Client: What are we starting from, and how does it sit?

Consultant: The target is a ProQ/FINO family protein from Enterobacteriaceae. Every structure and binding outcome here is computed rather than measured.

Client: The target sequence is: KPKPLKVGITDDLIQDIAIRELAFGAGALRAAVASYVQSPRYYRALMAGGARYDLKEQPCGDVTPQEQKEAETRLMVLNDRRKARKPR

The starting design, an 89-residue minibinder, is: MSELEKVLKELSKYPGFLAEEDGEPRLAFRRGNKTLILSEEDGELFFNLLMFFFREESYPPSPEEYAEGIAELERMLAMIQDKFKELDQ

Computed backbone of the complex, before any changes:
Amino acid sequence: KPKPLKVGITDDLIQDIAIRELAFGAGALRAAVASYVQSPRYYRALMAGGARYDLKEQPCGDVTPQEQKEAETRLMVLNDRRKARKPR
Amino acid sequence: MSELEKVLKELSKYPGFLAEEDGEPRLAFRRGNKTLILSEEDGELFFNLLMFFFREESYPPSPEEYAEGIAELERMLAMIQDKFKELDQ
């Protein structure tokens, strides 16, 4: 199950890759994170609230009530869009 | 060269980028003028593999866990390669 992630976790991942001297493209990394945090499963994780986690899996903040409401709205829009694409 | 470095080097031949499918953001890969857009499930698997290899942990993975992660990443690379071969036909 997804857990809420630290805001800006992508930059932490890029830094870790550079420290490890791995040849991995930042484009794939940014796209993987971006698609993940804009998914229905992730929006549901934000709606549940609780702590955000960093790369050490340590709490580093909380999902705010406003962030929970925004996630709910984004999930509703996404679900409505998916329903409009399906034939009846 | 480590097993991770070998797989990532091969994967780097396919630049990754953010695409859209039906208004939804998706991880995609490019080769030449061809594009492969991953499903939501495959994108999530790819992200989880990145977290497995690149996050900091109190305990490093066991050799067995590392080998399993490599095998999953290699399976994903093979899928990408096969899909691009299909697009060329």

Consultant: The binder's second helix lays F46, F47, L50, M51 and F54 against a hydrophobic target surface including L13, F24, V33 and Y36. Its first helix meets target L22 and F24, its strands cover target A31 and A32, and acidic side chains pair with target R41, R82 and R85.

Client: Assess whether E24S, E44D and E56R together damage binding.

Consultant: They do; predicted binding suffers. Strand residue 24 trades salt bridges with target R82 and R85 for a hydrogen bond to R82. Loop residue 56 loses its backbone hydrogen bond with target L55, while D44 keeps the salt bridge to target R41. The lost bonds may explain it, but no mutation is isolated.

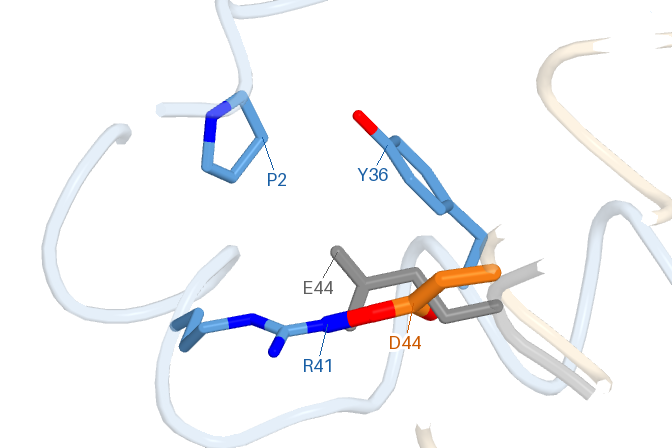
E44D beside target P2, Y36 and R41, with the old side chain gray, the new one orange and target residues blue. These views use one predicted model apiece and draw its polar contacts as dashes; the text goes by what most predictions agree on, which may be fewer bonds.

Client: Is the F17H variant worse at binding than the running best?

Consultant: No, they're predicted to be comparable. Either ring on this first strand only grazes target G27 and A31. The starting design stays.

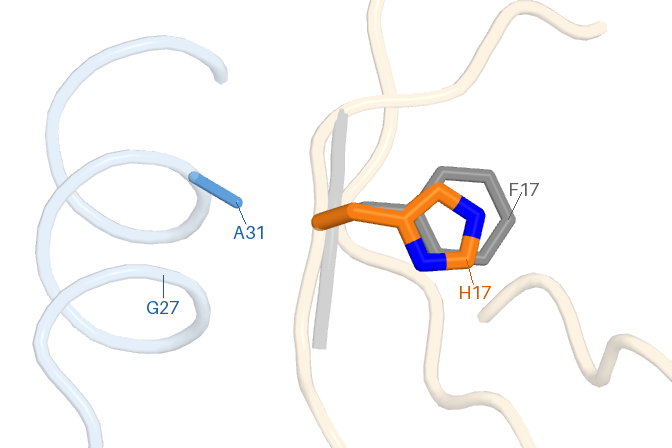
F17H beside target G27 and A31.

Client: Should I expect E57Y to leave binding intact, or change it?

Consultant: Expect a change for the better. Neither side chain at this loop position touches the target steadily. Binder R55 gains contact with target E57 and binder E24 loses target L78, which doesn't clearly explain the gain. This variant becomes the running best.

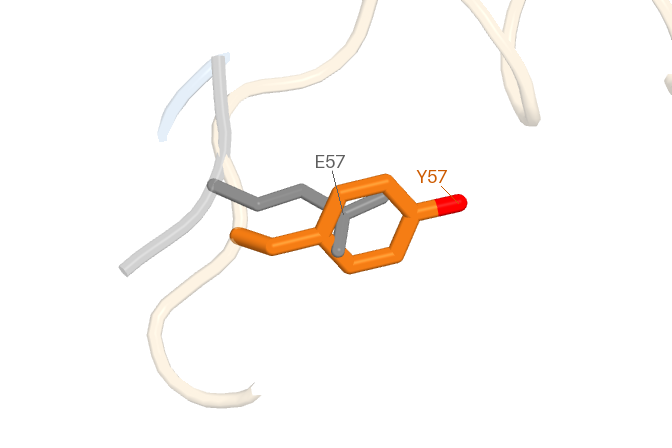
E57Y, with no target residue close enough to draw.

Client: What do S12L, E44S and F47Y do to affinity?

Consultant: They reduce predicted affinity. L12 on the first helix gains contact with target A23 and F24, but S44 loses target R41 and only brushes Y36, and Y47 loses target L5. The second helix's losses plausibly outweigh the gain.

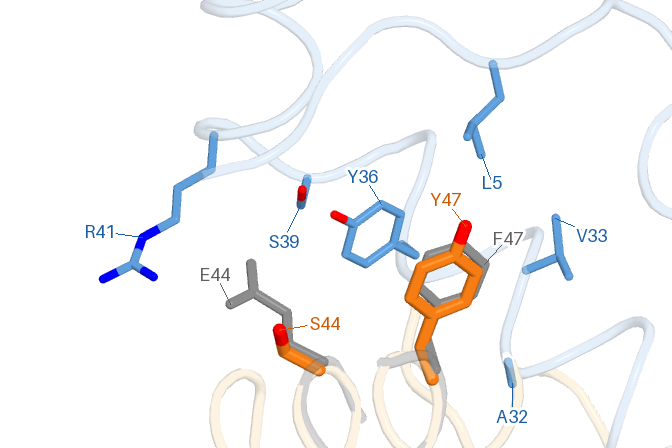
F47Y and E44S among target L5, V33, Y36 and R41.

Client: What verdict would you give N48H?

Consultant: Unfavourable; modelled binding goes down. Histidine on the second helix leans more fully on target Y36, and binder G16 gains a backbone hydrogen bond with target A28. However, binder E56 loses its backbone bond with target L55, which may matter more.

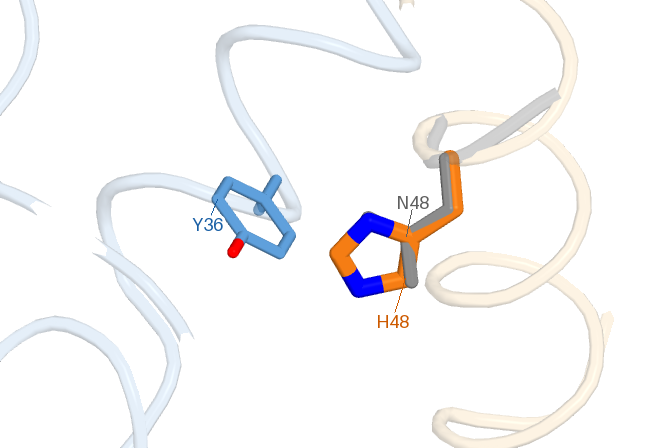
N48H beside target Y36.

Client: Assess whether M51I damages binding.

Consultant: It does; predicted binding suffers badly. Methionine reaches from the second helix to target L13 and L55, whereas isoleucine keeps only L13. Binder L50 also loses target L29. The shorter, branched side chain probably cannot span this hydrophobic site.

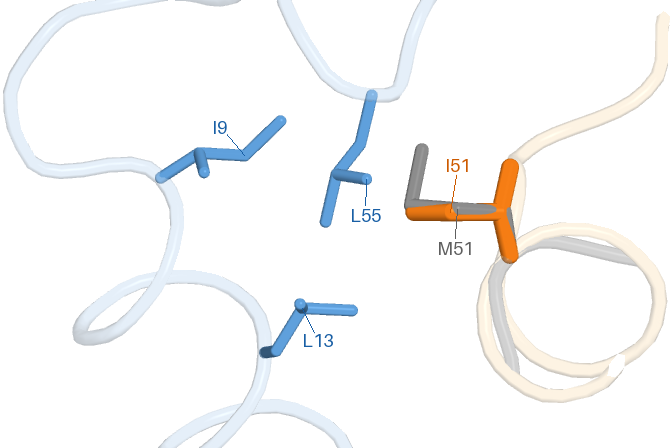
M51I beside target I9, L13 and L55.

Client: Is the variant with L11I, F46Y and F47L worse than the running best?

Consultant: Yes, it's predicted to be far worse, and the binder shifts position. I11 loses target F24, Y46 leaves target F24 and A32 to hydrogen-bond with the S35 backbone, and L47 gives up target L5, V33 and Y36. The hydrophobic centre seems disrupted, though no single mutation can be blamed.

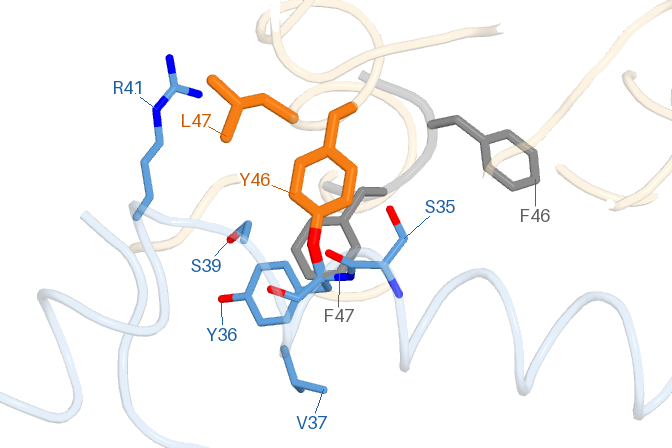
F46Y and F47L near target S35, Y36 and R41, with the old binder laid onto the new pose.

Client: Should I expect L27V to leave binding intact, or change it?

Consultant: Expect it to stay intact. Valine on the second strand covers target A31 and A32 as leucine does, so the smaller side chain appears sufficient. The running best is unchanged.

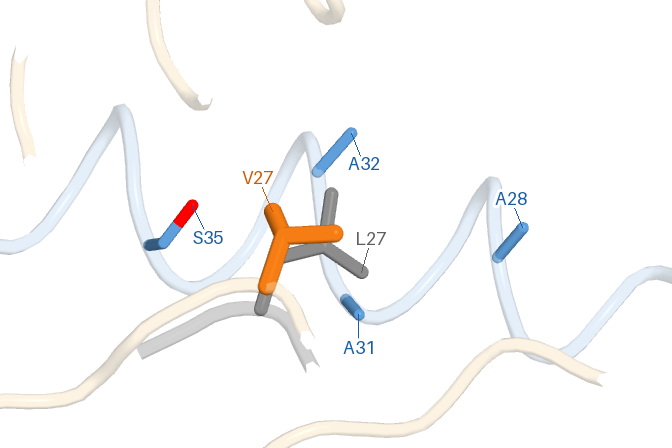
L27V beside target A28, A31, A32 and S35.

Client: What does E5R do to affinity?

Consultant: It leaves predicted affinity alone. Arginine on the first helix keeps contact with target L22 and adds a hydrogen bond to the target E21 backbone. Either charge seems acceptable here, and we keep E5.

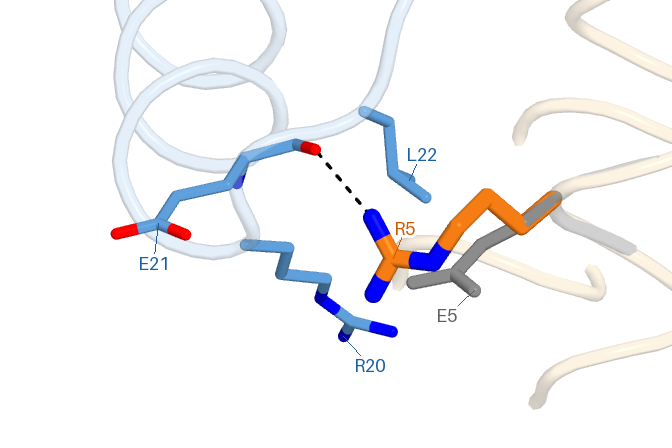
E5R beside target R20, E21 and L22.

Client: What verdict would you give F54Y?

Consultant: Unfavourable; computed binding goes down. At the second helix's end, tyrosine keeps target I17, R20 and L22 and adds L13. Its hydroxyl may be costly to bury, unpaired, in such greasy surroundings.

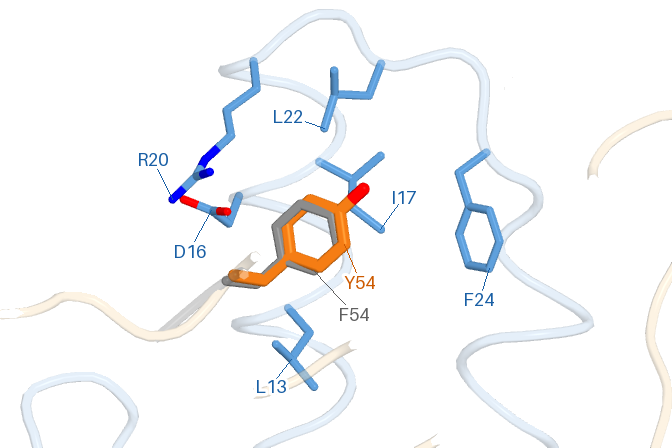
F54Y among target L13, I17, R20 and L22.

Client: Assess whether E24I damages binding.

Consultant: It does; modelled binding suffers. Isoleucine touches target L78 but forfeits the salt bridges with target R82 and R85, and binder D22 loses its backbone hydrogen bond to R85. This positively charged patch appears to prefer an acid.

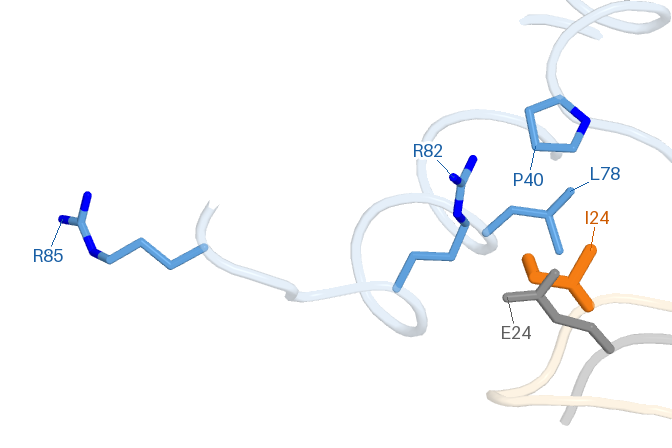
E24I beside target L78, R82 and R85.

Client: Is the E44Y variant worse than the running best?

Consultant: No, the predictions are comparable. Tyrosine rests against target Y36 and R41, as glutamate does, while binder E41 gains a salt bridge with R41, perhaps compensating for the removed charge. We keep E44.

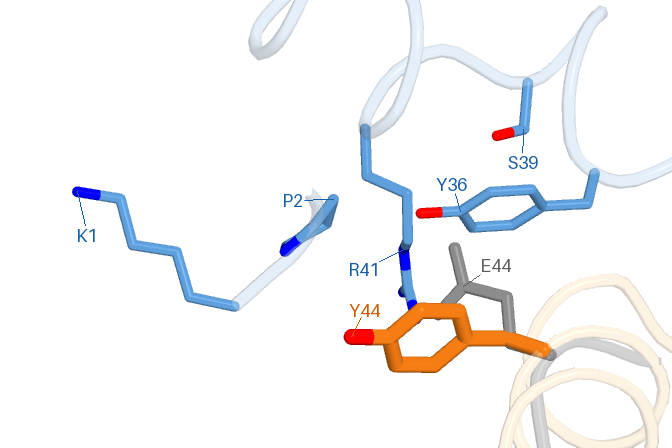
E44Y beside target Y36, S39 and R41.

Client: Should I expect L11M, L18A and L27F to leave binding intact, or change it?

Consultant: Expect a large change for the worse. M11 loses target F24, and A18 on the first strand keeps target A31 but loses A34 and S35. F27 adds contacts with target A28 and S35, yet binder F46, L50 and F54 each lose contact. The bulky ring may prop the surfaces apart, but the causes aren't separable.

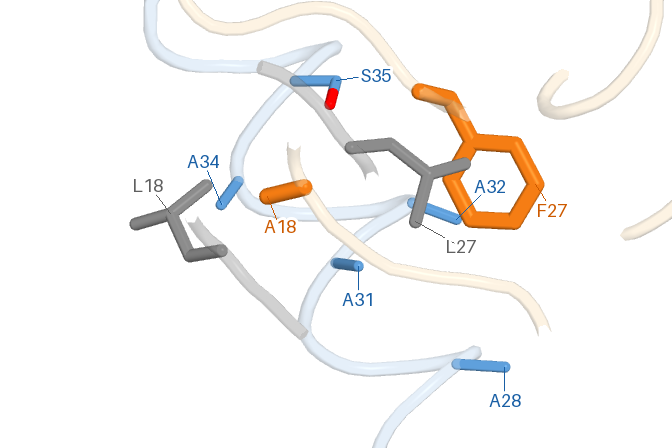
L27F and L18A near target A28, A31, A32, A34 and S35.

Client: What do L18A, D22K and F47L do to affinity?

Consultant: They sharply reduce predicted affinity. A18 again loses target A34 and S35. Loop residue K22 loses the salt bridge and hydrogen bond to target R85, bringing like charges together. L47 keeps target V33 and Y36 and gains A32, but loses L5. Any of these could contribute.

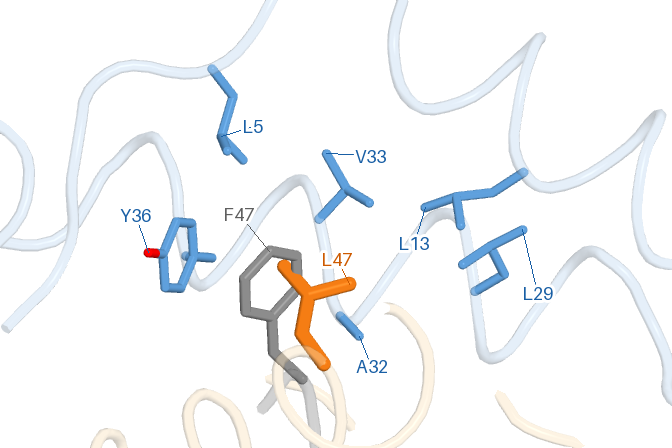
F47L among target L5, A32, V33 and Y36.

Client: What verdict would you give F17Y, L27V and M51W?

Consultant: Favourable; predicted binding goes up. W51 keeps target L13 and L55, adds L5 and I9, and hydrogen-bonds to target E57. Y17 still only skims target G27 and A31, and V27 keeps target A31 and A32. Since L27V alone is neutral, tryptophan filling the hydrophobic site is the likeliest cause, though it isn't isolated. All three join E57Y in the running best.

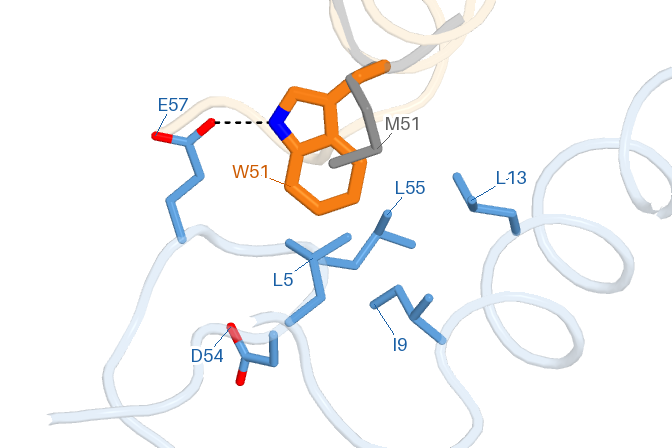
M51W among target L5, I9, L13, L55 and E57.

Client: Assess whether D82E damages binding.

Consultant: It doesn't; predicted binding is stable. This third-helix position makes no lasting target contact with either acid, and we keep D82.

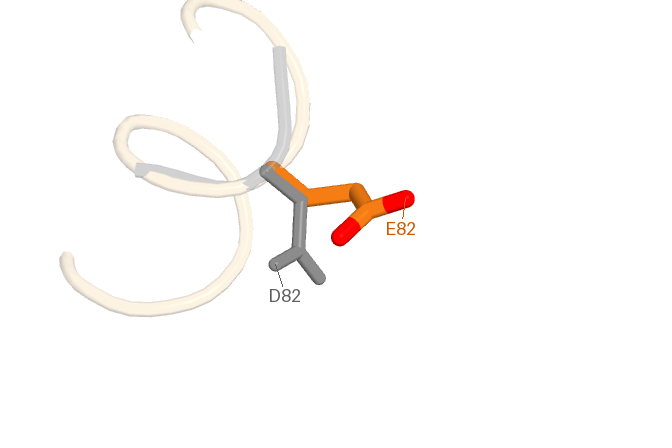
D82E, with no target residue close enough to draw.

Client: Is the variant with K9A, T35V and I70L worse than the running best?

Consultant: No, they're comparable in the predictions. Binder positions 35 and 70 stay off the interface, A9 just brushes target A23, and binder S12 gains a hydrogen bond to that residue's backbone. None is carried forward.

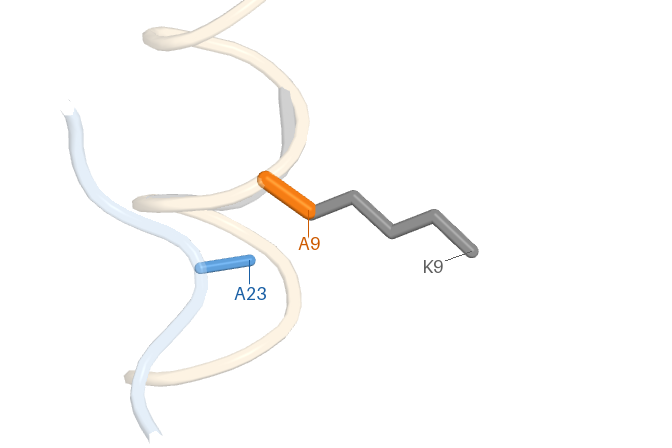
K9A beside target A23.

Client: Should I expect K9I, G16Q and V27I to leave binding intact, or change it?

Consultant: Expect it to stay intact. I9 grazes target A23, Q16 settles against target A28, and I27 covers target A31 and A32 like valine. Small gains and losses elsewhere seem to cancel, so the running best stands.

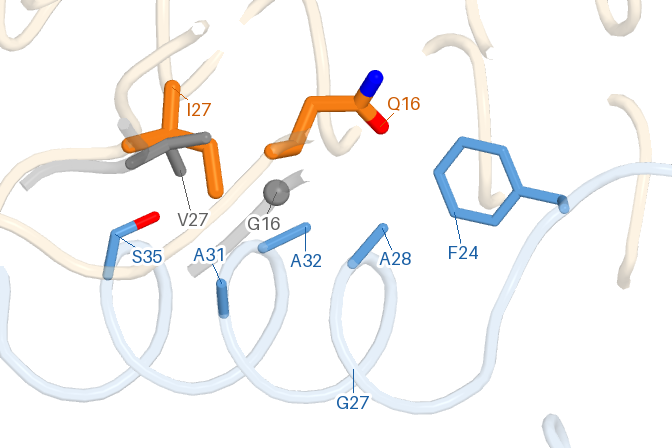
V27I and G16Q near target G27, A28, A31 and A32.

Client: Which design is best overall?

Consultant: The one carrying F17Y, L27V, M51W and E57Y, with a confidently modelled interface and far better predicted binding than the start.

Its sequence is: MSELEKVLKELSKYPGYLAEEDGEPRVAFRRGNKTLILSEEDGELFFNLLWFFFREYSYPPSPEEYAEGIAELERMLAMIQDKFKELDQ

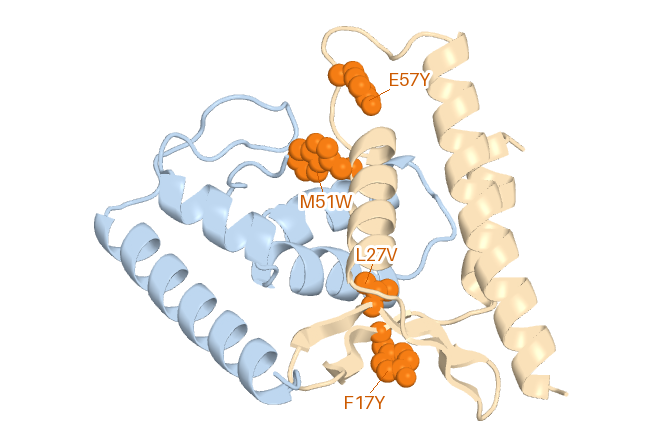
The final complex, with the target pale blue, the binder pale orange and side chains differing from the start as orange spheres.

Client: What does this target want from a binder?

Consultant: The predictions favor large hydrophobic side chains along the binder's second helix: tryptophan at 51, reaching target L5, I9, L13 and L55, and phenylalanine at 54. They also favor keeping F46, F47, L11 and L18, although those are only changed in combinations. Position 27 suits a modest aliphatic side chain over target A31 and A32. Glutamate at 24, and probably aspartate at 22, suit the target's R82 and R85 patch. Tyrosine at binder 57 is favored for unclear reasons, while positions 5 and 17 tolerate some change.

The predictions argue against isoleucine at 51, a hydroxyl on the ring at 54, histidine at 48 and removing the acid at 24. Added contacts alone don't ensure better predicted binding, especially when existing salt bridges or backbone hydrogen bonds are lost.